Side-chain swaps in a nanobody against a Marinimicrobia protein

The target was the secretion system C-terminal sorting domain-containing protein from a Marinimicrobia bacterium, possibly just one domain of it.

Target sequence: MALPSVFALHQNYPNPFNPVTTINYDLPKEADVVIRIHDIMGREIVELVNDNQLPGYKTVNWNGINANGLPVSAGMYFYSIHAGEFHSVRKMIFLK

Starting nanobody, numbered sequentially like the target: EVQLVESGGGLVQAGGSLRLSCVASGITDDLKNTAWYRQPPGNERDWVATIFGEETFYADSVKGRFTVSRDNAKNTLYLQMNSLEPEDTATYYCWDIERFIWGQGTLVTVSS

Co-folded model of the target and the binder:
């Protein structure tokens, strides 16, 4: 299977979502990856990924649960990736 | 080293306007994911506005009066504050959401 040629953060699917969405991202080379969810106020909701990852097409899910194991309100949220010098952000809509 | 510097604060009469700036140094990015907060004297920091990607969001208390904008060429975020009220008196901070970096703040005082 060919590896990705560029870093990418893709739109989550489904969107809007209830209760789970999938976030796909591409790593053309090994990187320290951090993926975080934020609310519209910029507060961190949860850190989904924080580890070193090998190249490939990657996936992580989010189920609307914050870092304390509690459900969040319906609304708009942002997810961001940092992978080496690559960084990107997208929005998603959580329905109840 | 990444640093955020706010400027444009000062004393203004009620009904007046000010424009705050937030300039990033050490970053080649364009401040895509930044928020404005304010801290009234003796109180906790309150959220004012967020720019996230291409979208903007505002606290109810400032909607219609404040506008956030970005100048990518200058790596600068602006907060245009119109129709200022004494309740807007606060130190205003910009905050880089992804890097968790606060600026030093700029004081806005609105007199009656």
């Amino acid at each position: 299977m060919a590896l990705p040629s560029v870093f990418a953060l893709h739109q989550n699917y489904p969107n809007p979502f209830n209760p789970v969405t999938t976030i796909n991202y591409d790593l053309p080379k090994e990187a320290d990856v951090v993926i975080r969810i934020h609310d519209i106020m910029g507060r961190e909701i949860v850190e989904l990924v924080n580890d070193n990852q090998l190249p490939g097409y990657k996936t992580v899910n989010w189920n609307g649960i914050n870092a304390n194991g509690l459900p969040v309100s319906a609304g708009m949220y942002f997810y961001s990736i940092h992978a080496g010098e690559f960084h990107s952000v997208r929005k998603m809509i959580f329905l109840k | 080293e990444v640093q955020l510097v706010e400027s444009g604060g000062g004393l203004v009469q009620a009904g007046g306007s000010l424009r705050l700036s937030c300039v990033a140094s050490g970053i080649t990015d364009d401040l895509k994911n930044t928020a404005w907060y304010r801290q009234p004297p003796g109180n906790e920091r309150d959220w004012v506005a967020t720019i996230f990607g291409e979208e903007t969001f505002y606290a109810d208390s400032v909607k219609g009066r404040f506008t956030v904008s970005r100048d990518n060429a200058k790596n600068t975020l602006y907060l245009q504050m119109n129709s200022l009220e004494p309740e807007d008196t606060a130190t205003y901070y910009c905050w880089d959401i992804e890097r968790f970096i606060w600026g030093q703040g700029t004081l806005v005082t609105v007199s009656s």

All structures and outcomes here are a structural model's predictions, plausible but unverified by measurement.

1. The binder swaps N33→P (CDR1), F52→Y (CDR2) and R99→Y (CDR3) shifted predicted binding very favorably from the start. Where N33 had only grazed target V89, proline rested against both V89 and F78. Y52 kept target F78 and traded V89 for K91, while Y99 settled against target H87, which arginine had hardly reached. Rings probably suited this largely nonpolar surface, though no swap could be credited alone. This mutant became the running best.

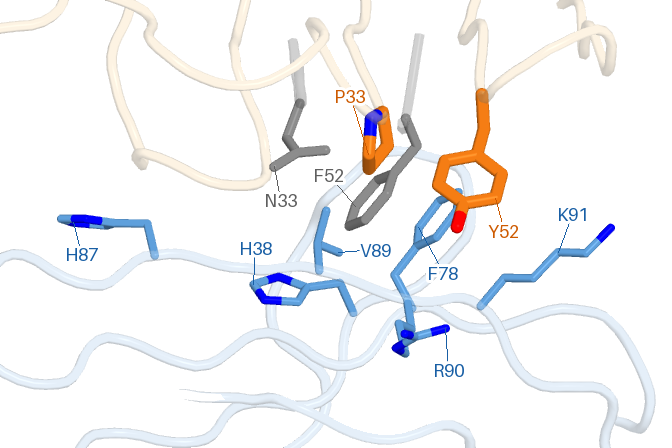
F52→Y and N33→P near target F78, V89 and K91, with old side chains gray, new ones orange and target residues blue. Dashes in these pictures mark polar contacts in a single prediction; a bond that most other predictions lack is treated as absent in the text.

2. For T50→I (CDR2) with E98→T (CDR3), the affinity prediction was a steep decline from the running best. The mutant could not be placed reliably on the target and was dropped. T50 had hydrogen-bonded to the backbone of target I40, and E98 to that of target S88. Isoleucine has no hydroxyl and threonine lacks glutamate's reach, so either bond may have been missed.

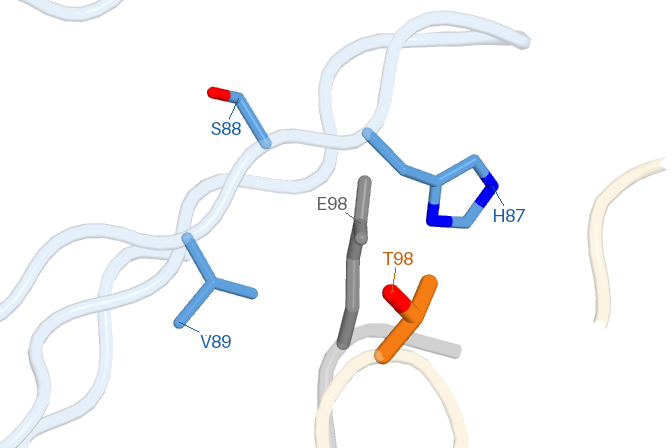
E98→T beside target H87, S88 and V89.

3. P33→F with Y52→A presumably made the binder superior to the running best in modelled binding. F33 kept target F78 and left V89 for the target's I40, M41 and G42 loop, while binder I97 took up V89. The small A52 retained only target F78. A phenyl ring spanning loop and strand may have outweighed the lost tyrosine, and both swaps were carried forward.

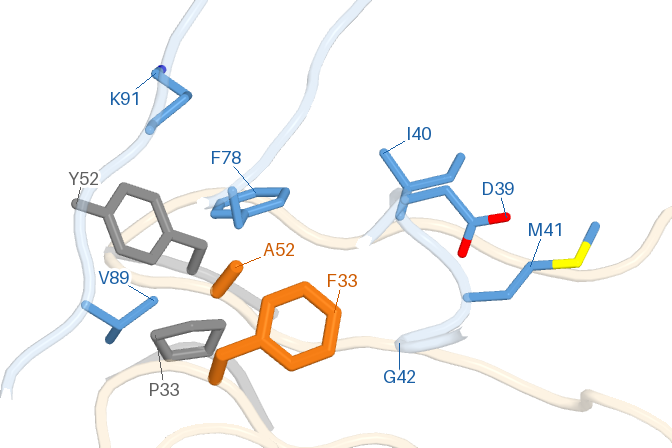
P33→F and Y52→A near target I40, M41, G42 and F78.

4. It seemed from the prediction that T50→I, A52→V and F100→K (CDR3) were together highly unfavorable to binding. No dependable binding position emerged. Isoleucine again removed the hydroxyl that bonded to target I40, and valine added bulk beside target F78. Lysine put a positive charge where F100 had lain against target R36 and H38, inviting repulsion from the arginine.

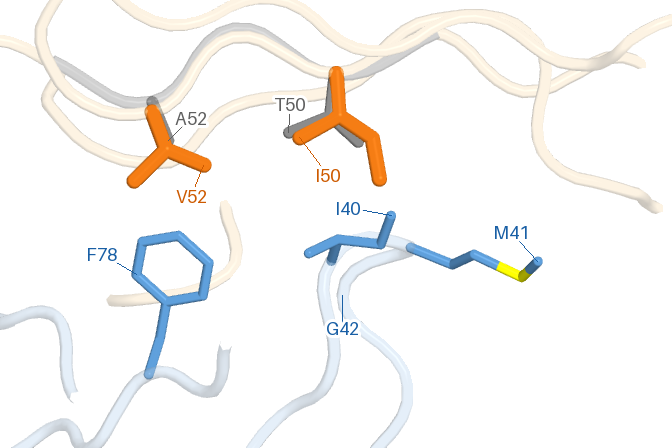
T50→I and A52→V near target I40 and F78, with the mutant laid onto the earlier design's pose.

5. My reading of the model was that F33→Y, E55→L (CDR2) and F100→V greatly weakened binding. Y33 left the target loop for F78 and V89, perhaps because its hydroxyl fitted poorly there. L55 touched target M76 and K91 but could not form glutamate's salt bridge with the lysine. V100 lost target R36 and H38 and merely brushed H82.

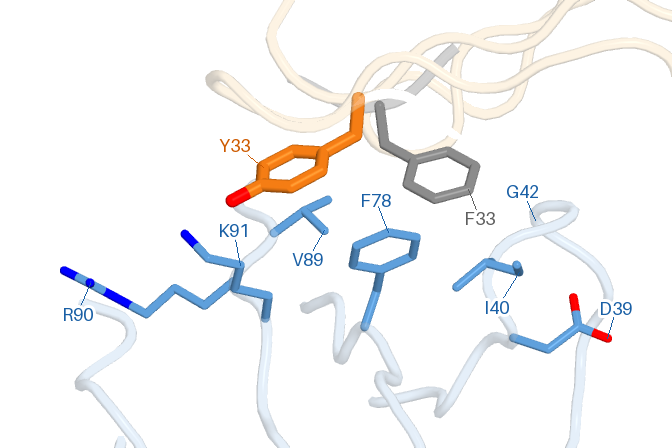
F33→Y among target I40, G42, F78 and V89.

6. I97→V (CDR3) and F100→I, placed in the running best, shifted predicted binding unfavorably. V97, a carbon shorter, kept target H38 and G42 but lost V89. I100 moved from target R36 and H38 to H82, suggesting that a branched chain was a poor substitute for a flat ring against arginine.

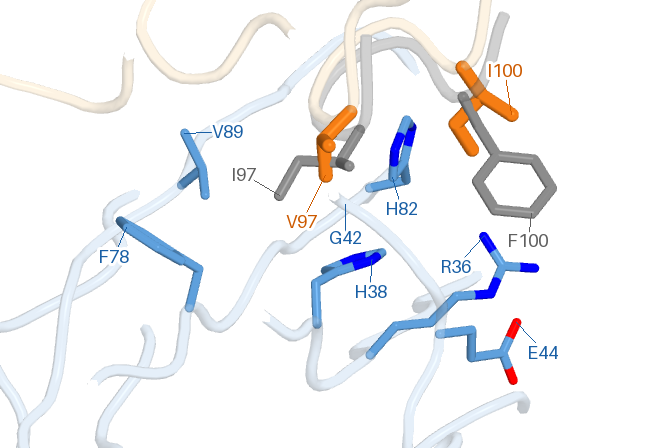
I97→V and F100→I near target R36, H38, H82 and V89.

7. The affinity prediction for A52→Y with F100→Y was an improvement over the running best. Where alanine had met only target F78, Y52 also lay along V89, R90 and K91 and hydrogen-bonded to the K91 backbone. Y100 gave up target H38, stayed on R36 and gained a hydrogen bond to E44. Each tyrosine apparently offered both a broad surface and a well-placed hydroxyl, and the pair joined the running best.

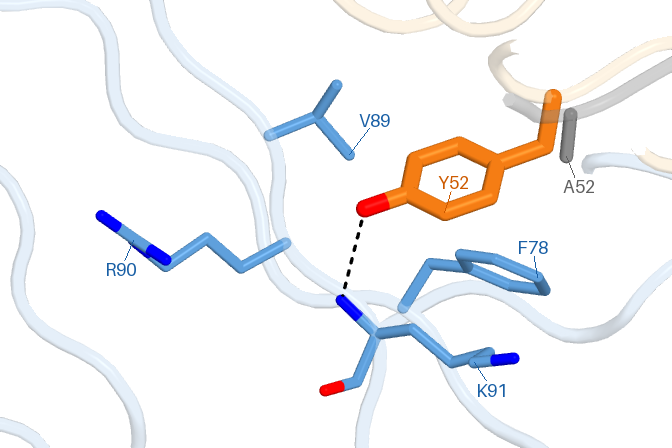
A52→Y alongside target F78, V89, R90 and K91.

8. F33→D, T50→S and W95→Y (CDR3) presumably left the binder inferior to the running best in computed affinity. The binder shifted on the target, and charged D33 abandoned target I40, G42 and F78 for V89 and a hydrogen bond to H87. Y95 scarcely reached target G42, whose backbone tryptophan had bonded. S50 preserved the bond to target I40, so the other swaps were likelier causes.

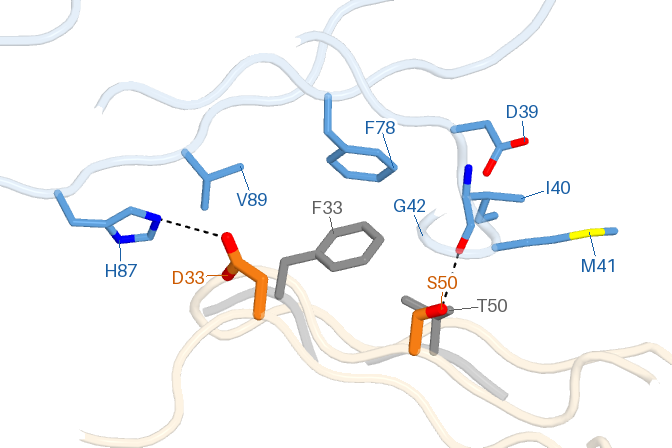
F33→D and T50→S near target I40, G42, F78 and H87.

9. In the model, K32→V (CDR1), F33→V and Y100→L seemed very unfavorable to binding. V32 touched target V89 as lysine had, but V33 lost the target loop. L100 stayed on target R36 with no hydroxyl to offer E44. The unchanged binder Y52 also lost target R90 and its bond to K91, hinting that its fit depended on F33.

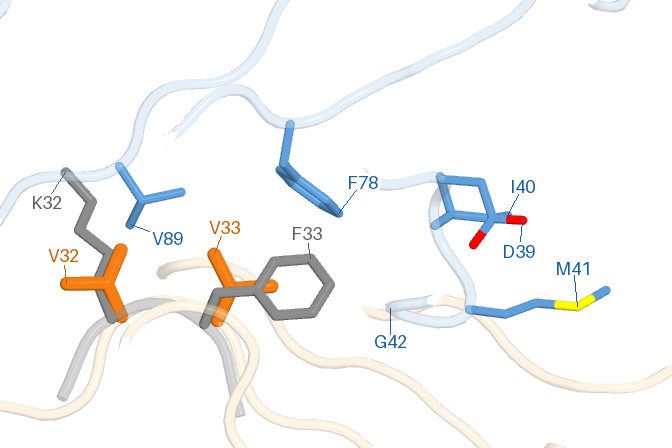
F33→V and K32→V near target I40, G42, F78 and V89.

10. My guess from the prediction was that F33→L with Y52→I weakened binding sharply. L33 sat on target F78 and V89 instead of reaching I40 and G42. I52 kept only target F78, without tyrosine's backbone hydrogen bond. Being hydrophobic was apparently not enough for this pair.

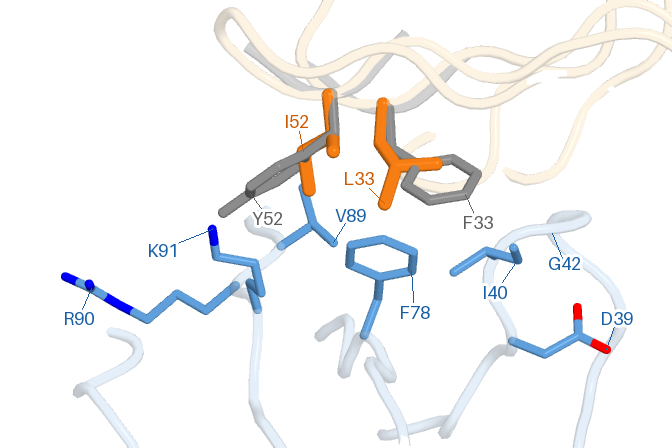
F33→L and Y52→I around target F78, V89 and K91.

11. T50→D with Y100→F shifted modelled binding very unfavorably. The mutant found no convincing position on the target. F100 could not hydrogen-bond to target E44, but earlier designs had tolerated it. Suspicion therefore fell on D50, which replaced a hydroxyl with a negative charge beside the backbone of target I40.

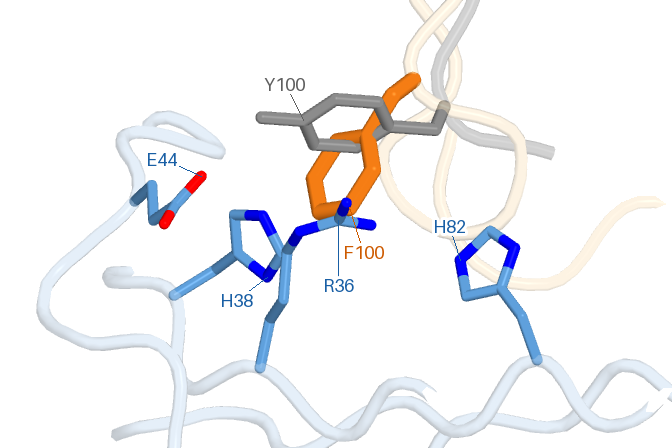
Y100→F near target R36 and E44, with the mutant laid onto the earlier design's pose.

12. For T34→M (CDR1), Y52→H and I97→L, predicted affinity declined far below the running best. Neither residue at binder position 34 touched the target consistently, so contacts said little about that swap. The shorter H52 ring kept only target F78. L97 lost target G42, and binder W95 lost its hydrogen bond to that glycine.

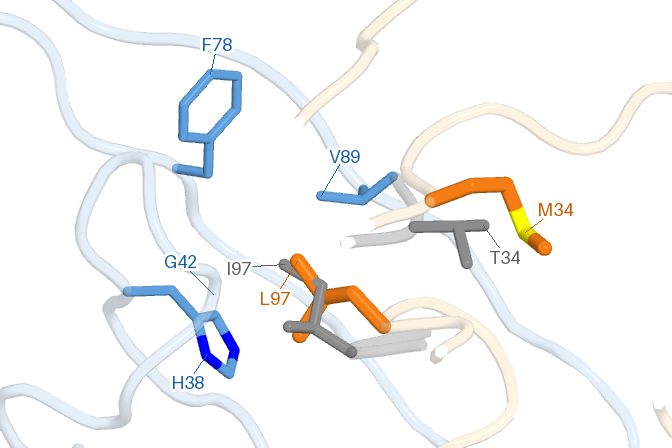
I97→L and T34→M, with target H38, G42, F78 and V89.

13. F33→V, I97→L and E98→L presumably made the binder far inferior to the running best in predicted binding. V33 and L97 both lost target G42. L98 kept a main-chain bond to target H82, but the hydrogen bonds to H87 and S88 disappeared. Binder Y52 again lost its bond to target K91, so the disturbance seemed to spread beyond the swapped positions.

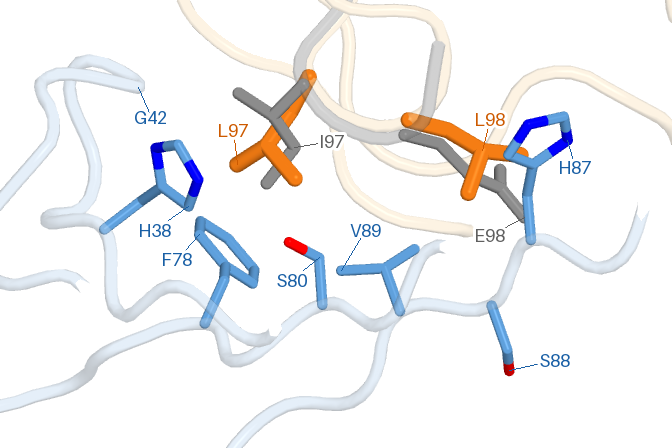
I97→L and E98→L near target G42, H87, S88 and V89.

14. It seemed that Y52→V with Y100→V was strongly unfavorable to computed binding. V52 held only target F78, and V100 just skimmed target R36. The hydrogen bonds to target K91 and E44 both vanished, and a new one from binder K32 to the target H87 backbone apparently did not compensate.

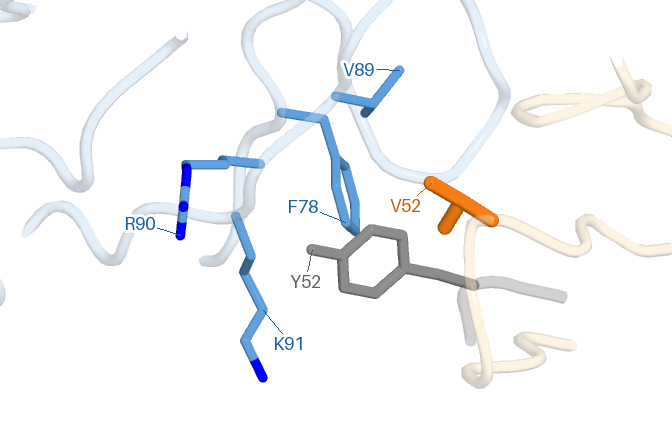
Y52→V facing target F78, V89, R90 and K91.

15. I took the model to mean that Y52→I with I97→L weakened binding greatly. I52 retained target F78 alone. L97 lost target G42, as in every mutant carrying it, and binder W95 again lost its bond there. Isoleucine's branching close to the backbone may have fitted that glycine better.

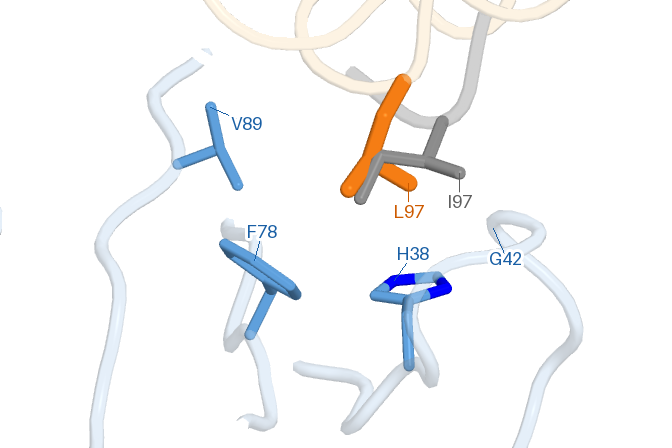
I97→L among target H38, G42, F78 and V89.

16. D29→N (CDR1), F33→M and T50→V shifted predicted binding heavily for the worse. The model could not settle on a bound arrangement. D29 had only brushed target H87, whereas M33 removed the ring that met target I40, G42 and F78. Valine matches threonine's shape without its hydroxyl, which again pointed to the bond with target I40, though without isolating it.

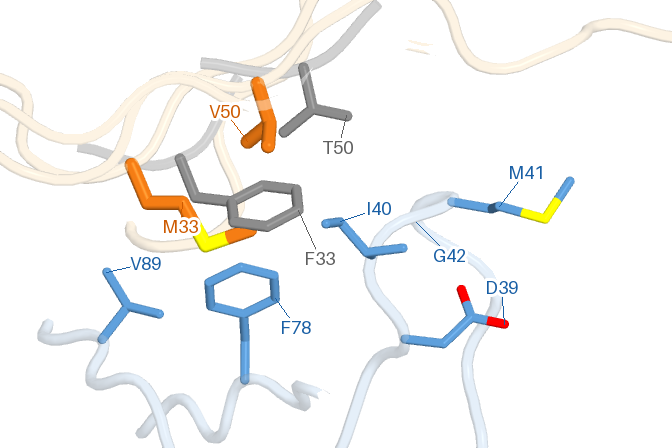
F33→M and T50→V near target I40, G42 and F78.

17. The affinity prediction for Y52→P with Y100→M was a large decline from the running best. P52 touched only target F78, and flexible M100 left target R36 and E44 for H82. Neither could reproduce a tyrosine's flat face or hydroxyl bond, which probably explained the loss.

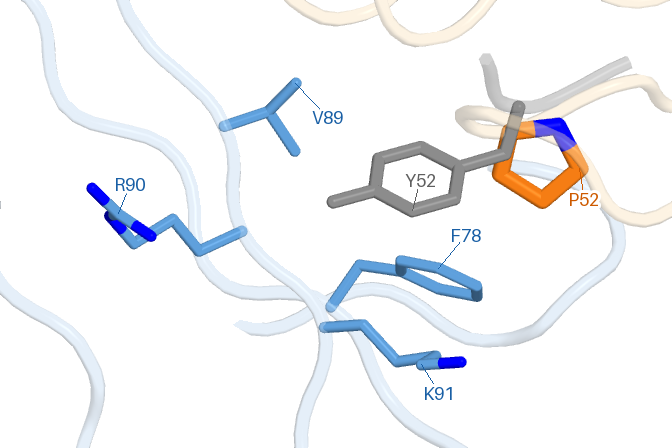
Y52→P beside target F78, V89, R90 and K91.

18. K32→R with F33→P presumably made the binder much inferior to the running best in modelled affinity. R32 had no lasting target contact, whereas lysine had leaned on V89. P33 returned to target F78 and V89, and binder Y52 lost target R90 and its bond to K91. Proline had belonged to an earlier gain, but it apparently could not do phenylalanine's job.

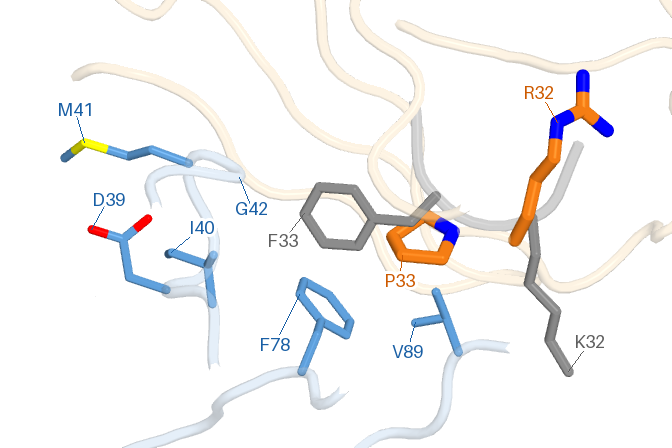
F33→P and K32→R near target I40, G42, F78 and V89.

The best design overall was mutant 7, which differed from the start by N33→F, F52→Y, R99→Y and F100→Y. It had a confidently modelled interface and was predicted to bind far better than the starting nanobody.

Final sequence: EVQLVESGGGLVQAGGSLRLSCVASGITDDLKFTAWYRQPPGNERDWVATIYGEETFYADSVKGRFTVSRDNAKNTLYLQMNSLEPEDTATYYCWDIEYYIWGQGTLVTVSS

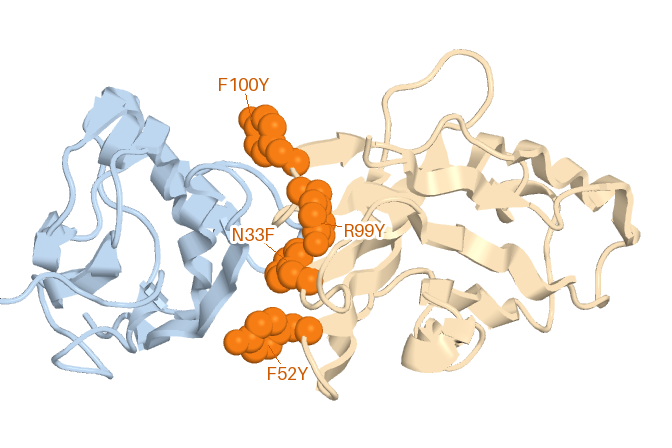
The final complex, with the target pale blue, the binder pale orange and side chains that differ from the start as orange spheres.

Because swaps always came in groups, each position's preference remained an inference. The predictions favored phenylalanine at binder position 33, bridging target I40, G42 and F78, and tyrosine at 52, lying along target F78 and V89 to K91. They also favored tyrosine at 99 against target H87, and at 100 against target R36 and E44.

Around those rings, they favored keeping a small hydroxyl side chain at binder position 50 for the target I40 backbone, W95 and I97 for target G42, E98 for the target S88 backbone, and E55 for target K91. Binder Y37 and W47 on target M41, and F57 on target M76, also contributed contacts but were never varied.

The changes to avoid were loss of the hydroxyl at binder position 50, which always accompanied an unreliable complex, leucine at 97, and aliphatic replacements for the final design's rings at 33, 52 and 100. Overall, the predictions favored aromatic surfaces held in place by hydrogen bonds to the target's exposed backbone.